The surface of Campylobacter jejuni hydrogenase maturation factor HypA covered by this nanobody comprised one face of a helix, a neighbouring strand and nearby loops. It mixed aliphatic side chains with polar and charged ones.

HypA sequence: MHELSIVESLIELCEENALNNKAYNVQEIYVKIGRLSGIEVDLFKRCFETFKENSNICKNAKLFIELAPLEILCLKCDQTSILEENVFKCPKCQSIEYKIIQGEDLHLMRLVMK

Starting nanobody: EVQLVESGGGLVQPGGSLRLSCAASGFTSGINTMGWFRQAPGQEREFVALIRWSDGSTDYSDSAKGRFTISRDNAKNTVYLQMNSLKPEDTGVYFCAASNRISSSGREGSFDYWGQGTQVTVSS

Modelled complex:
């Protein structure tokens, strides 16, 4: 239940942010989902809609999702590239030595609260 | 975007103490972990300490345990590193780091935002 545990973590983080800012409600949640996160977007959305009902702070929140491409910095040729699906090397020089700069995990980008 | 500004570095004698501060500004409501790393001349950057927003739990490197304490002030989005019993080998540039990653994979400690660093020098 990968998406389930991630949704639980997201809601807990939103609740903590609301309490720390003395807010009563989270109205909007903005997340960025990376290609390498392993998150199925539709399942994530459905899990969020179900689990938010258990949170007085988040039950009325709207979820906004941005999909992030897999972007690397090649350590051999110093070029950045966006990798296509099933590609695991620099498309310019074919090196497997690179640093991922975008496209991992789920990131909480913005909250709107009252 | 998140901006991190370190302060509190300086020159201190062995056995002395310093308190580093790191203030986060910009969009900070998504930050869930902050920490400190350091880099001595000619060495790789190494982990010092981190603190998690969710439960306040902390982790320390072996060299920091018992001497350094990380703490936070959520009202100001600021973390502190209290460094006691400083040794010459603690000399280096100390960087603040922050993460807004939400992950069940145990990728805590992956940091997306970095400060420019503050110099700590321990010498007699």
């Amino acid at each position: 239940m990968h998406e389930l545990s991630i949704v639980e973590s997201l809601i807990e983080l939103c609740e903590e942010n609301a309490l720390n800012n003395k807010a009563y409600n989270v109205q909007e949640i903005y997340v960025k989902i990376g290609r390498l996160s392993g998150i199925e977007v539709d399942l994530f959305k459905r899990c969020f809609e179900t689990f938010k009902e258990n949170s007085n702070i988040c039950k009325n929140a709207k979820l906004f999702i941005e999909l992030a491409p897999l972007e690397i910095l090649c350590l051999k040729c110093d070029q950045t590239s966006i990798l296509e699906e099933n590609v695991f090397k620099c498309p310019k020089c074919q090196s497997i030595e690179y640093k991922i700069i975008q496209g991992e995990d789920l990131h909480l980008m913005r909250l709107v609260m009252k | 975007e998140v901006q991190l500004v370190e302060s509190g570095g300086g020159l201190v004698q062995p056995g002395g103490s310093l308190r580093l501060s790191c203030a986060a500004s910009g969009f900070t409501s998504g930050i869930n972990t902050m920490g400190w790393f350091r880099q001595a001349p000619g060495q790789e950057r190494e982990f010092v300490a981190l603190i998690r927003w969710s439960d306040g739990s902390t982790d320390y490197s072996d060299s920091a345990k018992g001497r350094f304490t990380i703490s936070r002030d959520n009202a100001k989005n600021t973390v502190y590193l209290q460094m006691n019993s400083l040794k010459p080998e603690d000399t280096g540039v100390y960087f603040c780091a922050a993460s807004n990653r939400i992950s069940s994979s145990g990728r805590e400690g992956s940091f997306d935002y970095w400060g420019q660093g503050t110099q700590v020098t321990v010498s007699s």

Both chains were numbered sequentially, with no antibody numbering scheme. All structures and binding changes described here were computational predictions, not experimental observations.

## Mutant 1: G30V/R101A/S103T

G30V added a branched side chain to CDR1, while R101A/S103T removed a charge and added a methyl group in CDR3. The starting nanobody had no reliable placement on HypA, so the old residues had no assignable contacts. The combination was predicted to be tolerated, without gain, and was not kept. It too lacked a defined binding mode.

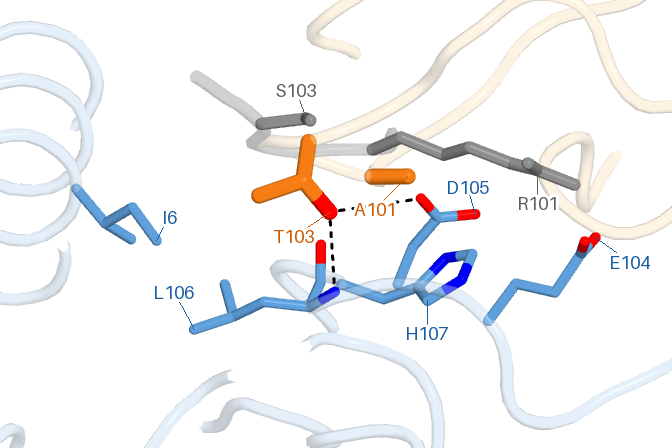
R101A/S103T near HypA I6 and E104 to H107, with old side chains gray, new ones orange and target residues blue. Dashes in these pictures mark polar contacts in a single prediction; the text goes by what most predictions agree on, which may be fewer bonds.

## Mutant 2: S29W/S54R

Two serines without known partners, in CDR1 and CDR2, became a bulky tryptophan and a positively charged arginine. These mutations were expected to reduce affinity, and the parent sequence stayed unchanged. The complex remained uncertain, so no contact could explain the loss.

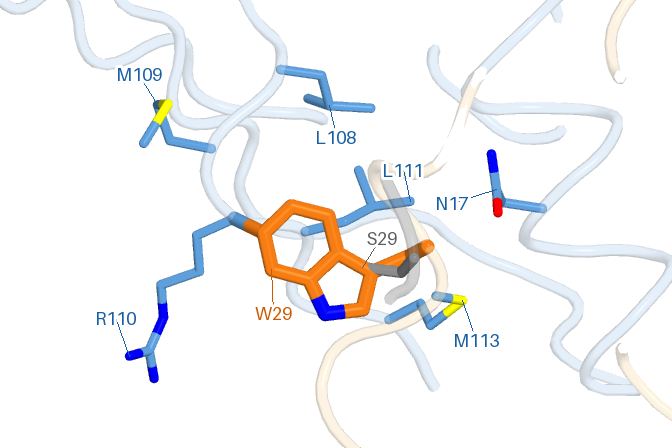
S29W beside HypA N17, L108 to L111 and M113.

## Mutant 3: G30V/S54A/D112N

Each CDR received one mutation, again at positions with no established contacts. Together they were predicted to be advantageous, and this mutant became the parent sequence.

The nanobody now had a defined position. V30 rested against L108, M109 and R110 of the target strand, while A54 only grazed target E16 and N112 grazed target H107. Valine plausibly supplied nonpolar surface that glycine lacked. However, G30V had not rescued mutant 1, so any benefit depended on the accompanying residues.

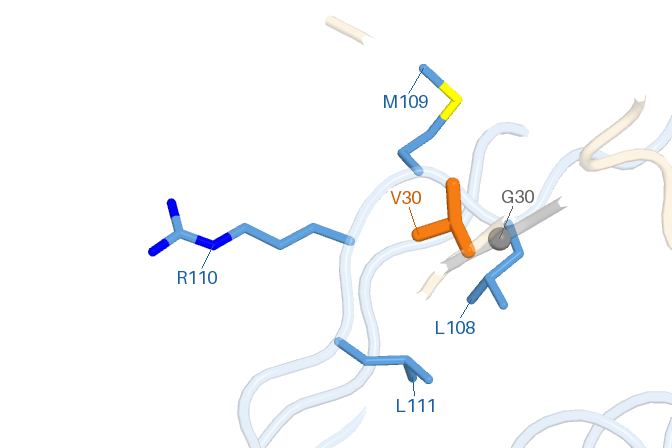
G30V beside HypA L108 to L111.

## Mutant 4: V30A/A54S/R101G

This mutant shortened V30, which lay on the target strand, restored a hydroxyl at position 54 near target E16, and removed the R101 side chain, which formed a salt bridge with target D105. The set was predicted to be severely damaging and was dropped. No dependable binding mode remained. Reduced packing and a more flexible CDR3 were possible causes, though their effects could not be separated.

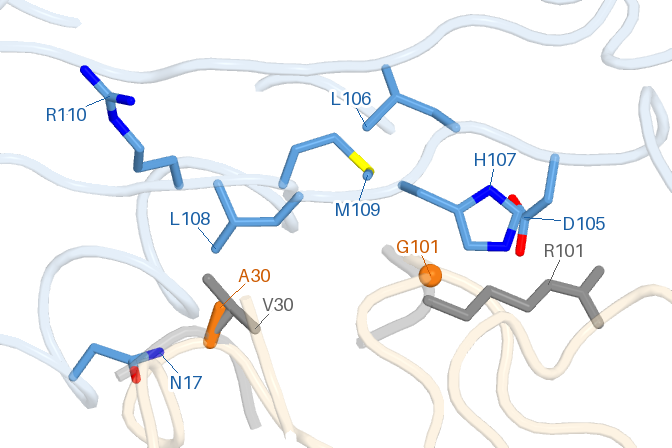
V30A/R101G with HypA N17 and D105 to R110.

## Mutant 5: R101K/I102L

Two conservative mutations were made in CDR3. R101 had paired with target D105, and I102 had packed against target L10, L106 and L108 while sharing a backbone hydrogen bond with L106. The pair was expected to reduce affinity and was not retained. The nanobody could no longer be placed reliably, which left the cause unclear: conserving charge and hydrophobicity had not been enough.

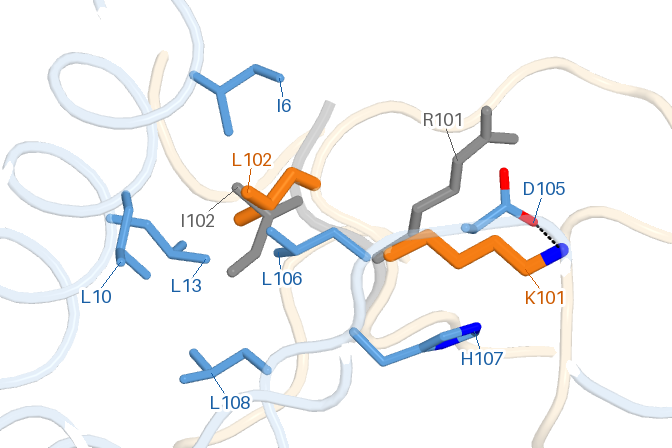
R101K/I102L among HypA I6, L10, L13 and D105 to L108.

## Mutant 6: R101A/I102L/S103T

The salt-bridging R101 and leucine-facing I102 were changed again, along with S103, which only brushed target S9. This combination was expected to enhance affinity and became the parent sequence.

The nanobody shifted. A101 lay against target D105 and H107, and L102 met target I6, L10 and L106, keeping the backbone bond. T103 packed against target I6 and hydrogen-bonded to D105 and the L106 backbone. Binder N100 gained a hydrogen bond to target H107, and binder R107 a salt bridge to target E104, perhaps compensating for the lost arginine. Each mutation had already appeared in a discarded mutant, suggesting that the benefit came from how the loop fitted as a whole.

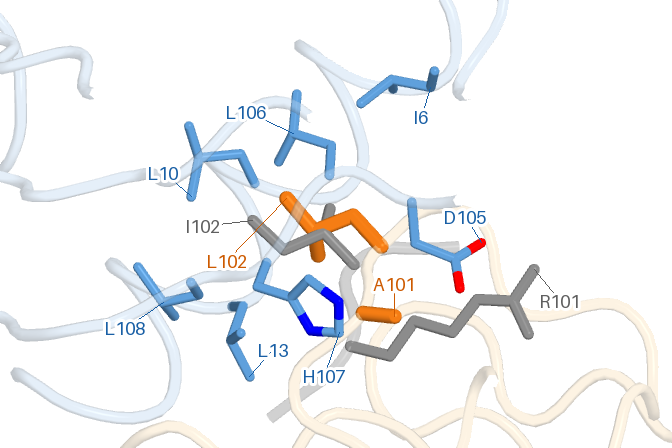
R101A/I102L among HypA I6, L10, L13 and D105 to L108.

## Mutant 7: A54Q

A54, now in light contact with target S9 and E12, was lengthened to glutamine. The mutation was predicted to be damaging, with some uncertainty, and alanine stayed.

Q54 packed against target L13 and E16, and binder F27 and L102 gained contacts. However, binder R72 lost its salt bridge to target E16, and T103 lost its packing on target I6 and its bond to D105. Accommodating the longer side chain may have cost more than it contributed.

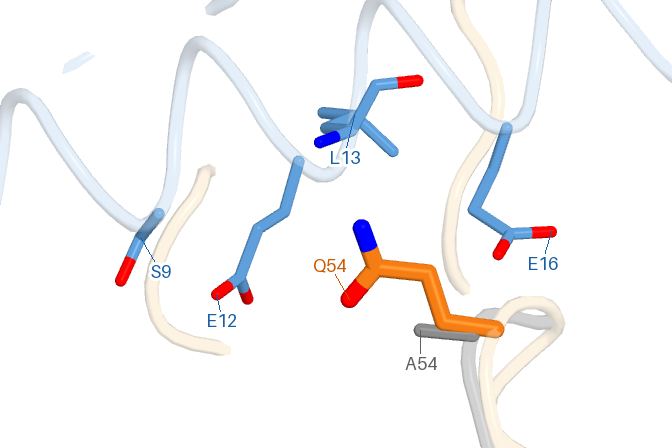
A54Q near HypA S9, E12, L13 and E16, with the old binder laid onto the new pose.

## Mutant 8: R52K/N100T

R52 in CDR2 had no persistent target contact. N100 in CDR3 lay against target H107 and L108, hydrogen-bonding to the histidine and to the leucine's backbone. The double mutation was predicted to be advantageous and was carried forward.

K52 also had no steady partner, and T100 preserved the hydrogen bonds. The A101 backbone gained a bond to target H107, against which N112 now packed. Threonine favors extended backbones and may have steadied the pairing with the target strand, but it was not tested alone. The R72 and T103 contacts lost in mutant 7 disappeared here too, so they were evidently not essential.

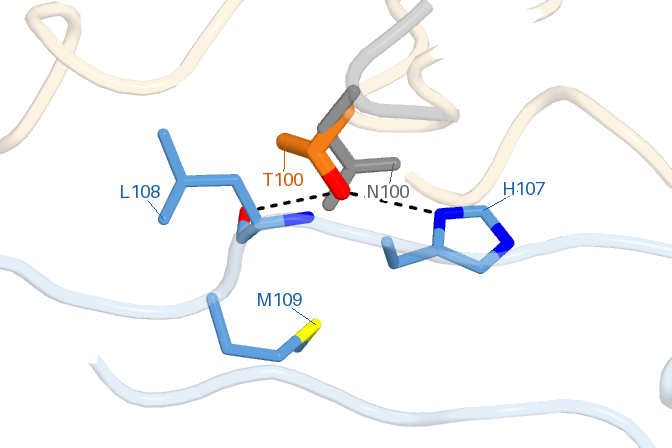
N100T beside HypA H107, L108 and M109.

## Mutant 9: S105T/G109S/N112D

Within CDR3, S105 had no regular partner, G109 skimmed target I100, I101 and D105, and N112 rested on target H107. Replacing all three was expected to leave affinity about the same, and the parent sequence stood.

In a shifted pose, S109 hydrogen-bonded to target E104 and A54 packed against the helix, but D112 hardly reached H107. T100 and A101 each lost a hydrogen bond, binder E108 lost a salt bridge to target K99, and binder D55 approached the like-charged target E12. Gains and losses apparently cancelled.

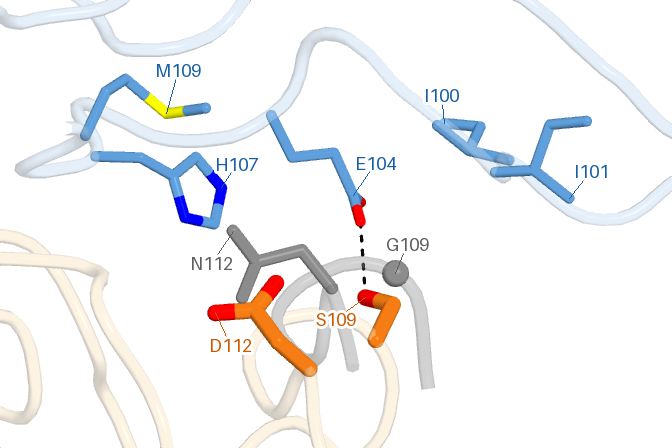
G109S/N112D with HypA I100, I101, E104, H107 and M109.

## Mutant 10: S29F/T33A/G109S

The backbone of S29 hydrogen-bonded to target N17, T33 made no lasting contact, and G109 touched the target only lightly. These substitutions were predicted to be tolerated but offered no advantage, so none was kept.

F29 retained the backbone bond and reached target L111 and M113. S109 packed against target I100 and I101 and bonded to E104, while A101 lost its packing on target H107. The added contacts may have been too peripheral to matter.

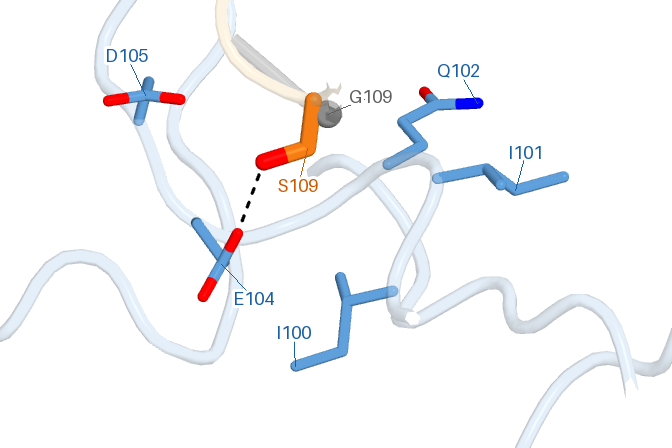
G109S near HypA I100, I101, Q102, E104 and D105.

## Mutant 11: S29H

S29, with its backbone bond to target N17, was changed alone to histidine. The predicted effect was neutral, and serine remained. H29 leaned on target L111 instead, and binder E108 packed against target K99, but binder T100 and S110 each lost a hydrogen bond. As with phenylalanine, a ring here seemed to find extra surface without net benefit.

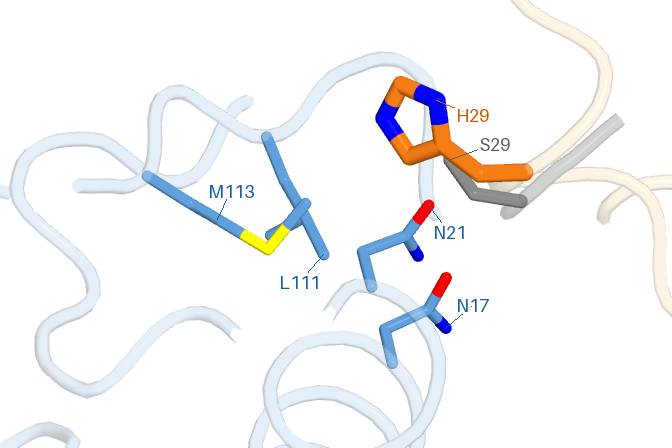
S29H near HypA N17, N21, L111 and M113.

## Mutant 12: L102I

L102, seated against target L10, L106 and L108, was returned to isoleucine. The reversion was predicted to be tolerated, with no improvement, and was not adopted. I102 contacted target S9, L10 and L106 and kept the backbone bond to L106. This patch appeared to accept either isomer, which argued against I102L alone explaining mutant 5 or mutant 6.

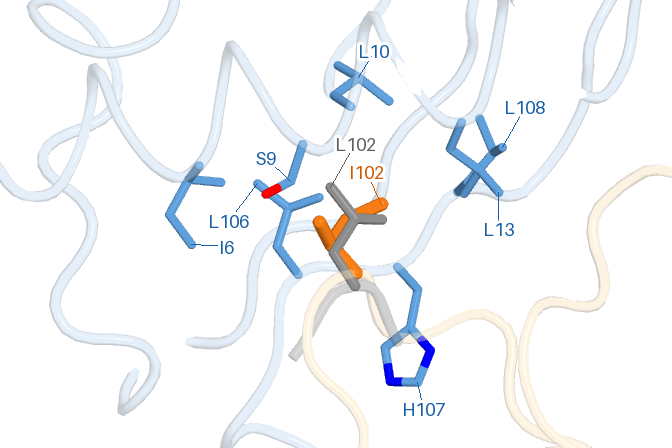
L102I among HypA I6, S9, L10, L13 and L106 to L108.

## Mutant 13: A54Y/T100H/L102F

Aromatic rings replaced A54, which grazed target E16, T100, which bonded to target H107 and L108, and L102, which sat among the target leucines. The mutations were expected to reduce affinity sharply and were discarded. No credible complex emerged. The rings may have crowded the helix and kept the CDR3 backbone from the strand, although no single one could be blamed.

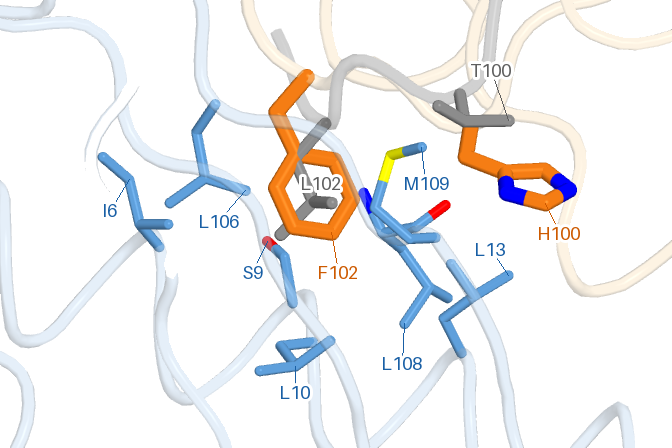
T100H/L102F with HypA I6, S9, L10, L13, L106, L108 and M109.

## Mutant 14: V30G/T100N/A101R

Three positions reverted to their starting residues. V30 had covered target L108 to R110, T100 had bonded to the strand, and A101 had contacted target D105 and H107. This reversal was predicted to be highly damaging, and the parent sequence was retained.

The binding mode became undefined. Because N100 and R101 had been compatible with a defined pose in mutant 3, suspicion fell on the loss of valine, but the backgrounds differed and this remained an inference.

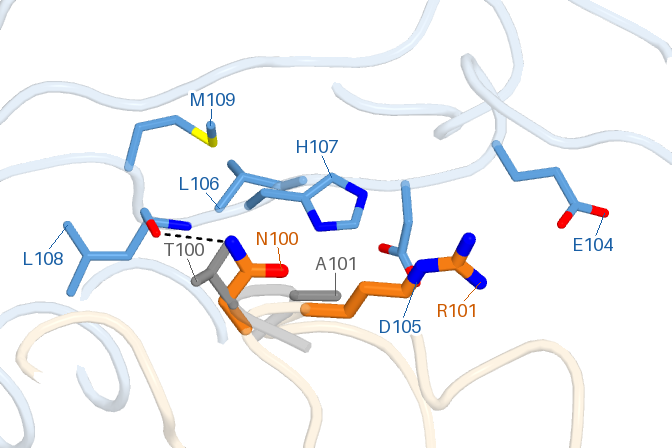
T100N/A101R beside HypA E104 to M109.

## Mutant 15: V30A/L102M/T103H

V30 on the target strand was trimmed, L102 on the leucine patch became a flexible methionine, and T103, then only brushing target D105, became histidine. The trio was expected to reduce affinity and was set aside.

A30 reached only target L108. M102 spread over target S9, L10, L13 and L106, and H103 met target I6, but T100 lost its hydrogen bonds to the L108 backbone. Broader helix contact probably failed to offset a poorer fit along the strand.

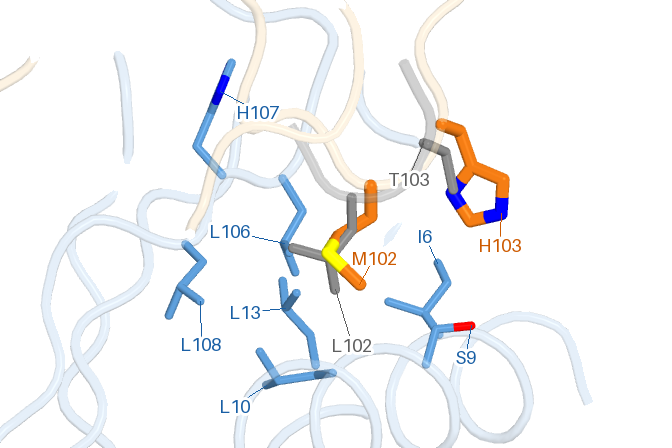
L102M/T103H among HypA I6, S9, L10, L13 and L106 to L108.

## Mutant 16: D55G

D55 in CDR2, which had no stable target contact, was replaced by glycine. This single mutation was predicted to be strongly advantageous and entered the parent sequence.

G55 itself only skimmed target E12, but the nanobody shifted, bringing W53 onto target L13 and A54 onto E12 and L13. It gave up one T100 hydrogen bond, A101 packing on target H107 and the E108 salt bridge to target K99. Removing a negative charge near target E12 and E16 probably let CDR2 approach the helix, consistent with the like-charge encounter in mutant 9. Glycine's backbone freedom may also have helped.

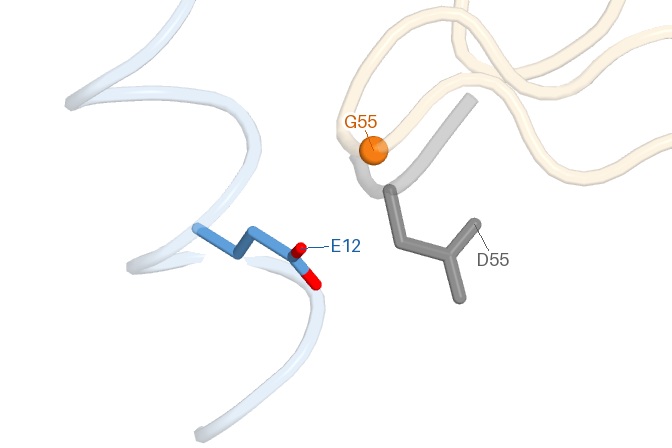
D55G near HypA E12, with the old binder laid onto the new pose.

## The resulting design

Mutant 16 was the best design overall, with predicted binding far better than at the start. It carried G30V/R52K/S54A/D55G/N100T/R101A/I102L/S103T/D112N, and its interface was modelled with confidence.

Final sequence: EVQLVESGGGLVQPGGSLRLSCAASGFTSVINTMGWFRQAPGQEREFVALIKWAGGSTDYSDSAKGRFTISRDNAKNTVYLQMNSLKPEDTGVYFCAASTALTSSGREGSFNYWGQGTQVTVSS

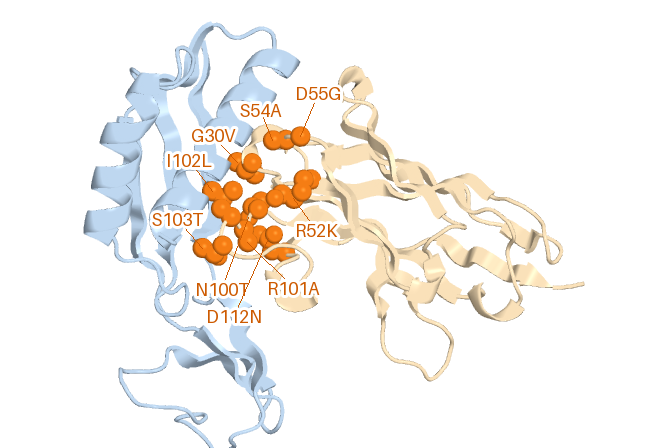
The whole final complex, with HypA pale blue, the nanobody pale orange and side chains that differ from the start as orange spheres.

## What HypA favored

Along the target strand, the predictions favored valine at binder position 30 and a CDR3 backbone hydrogen-bonded to target L106 and L108. That segment did best with compact threonine and alanine at 100 and 101, either leucine or isoleucine at 102, and a threonine at 103 that packed against target I6, I39 and L106 while bonding to D105. Binder R107 complemented the acidic target E104 and D105. Most of these preferences came from combined mutations.

Against the helix, the predictions favored W53 on target L13, followed by small, uncharged residues at 54 and 55. They argued most clearly against aspartate at 55, and less directly against shrinking V30, enlarging A54 or placing rings at 100 and 102. Extra contacts from binder positions 29 and 109 brought no predicted gain.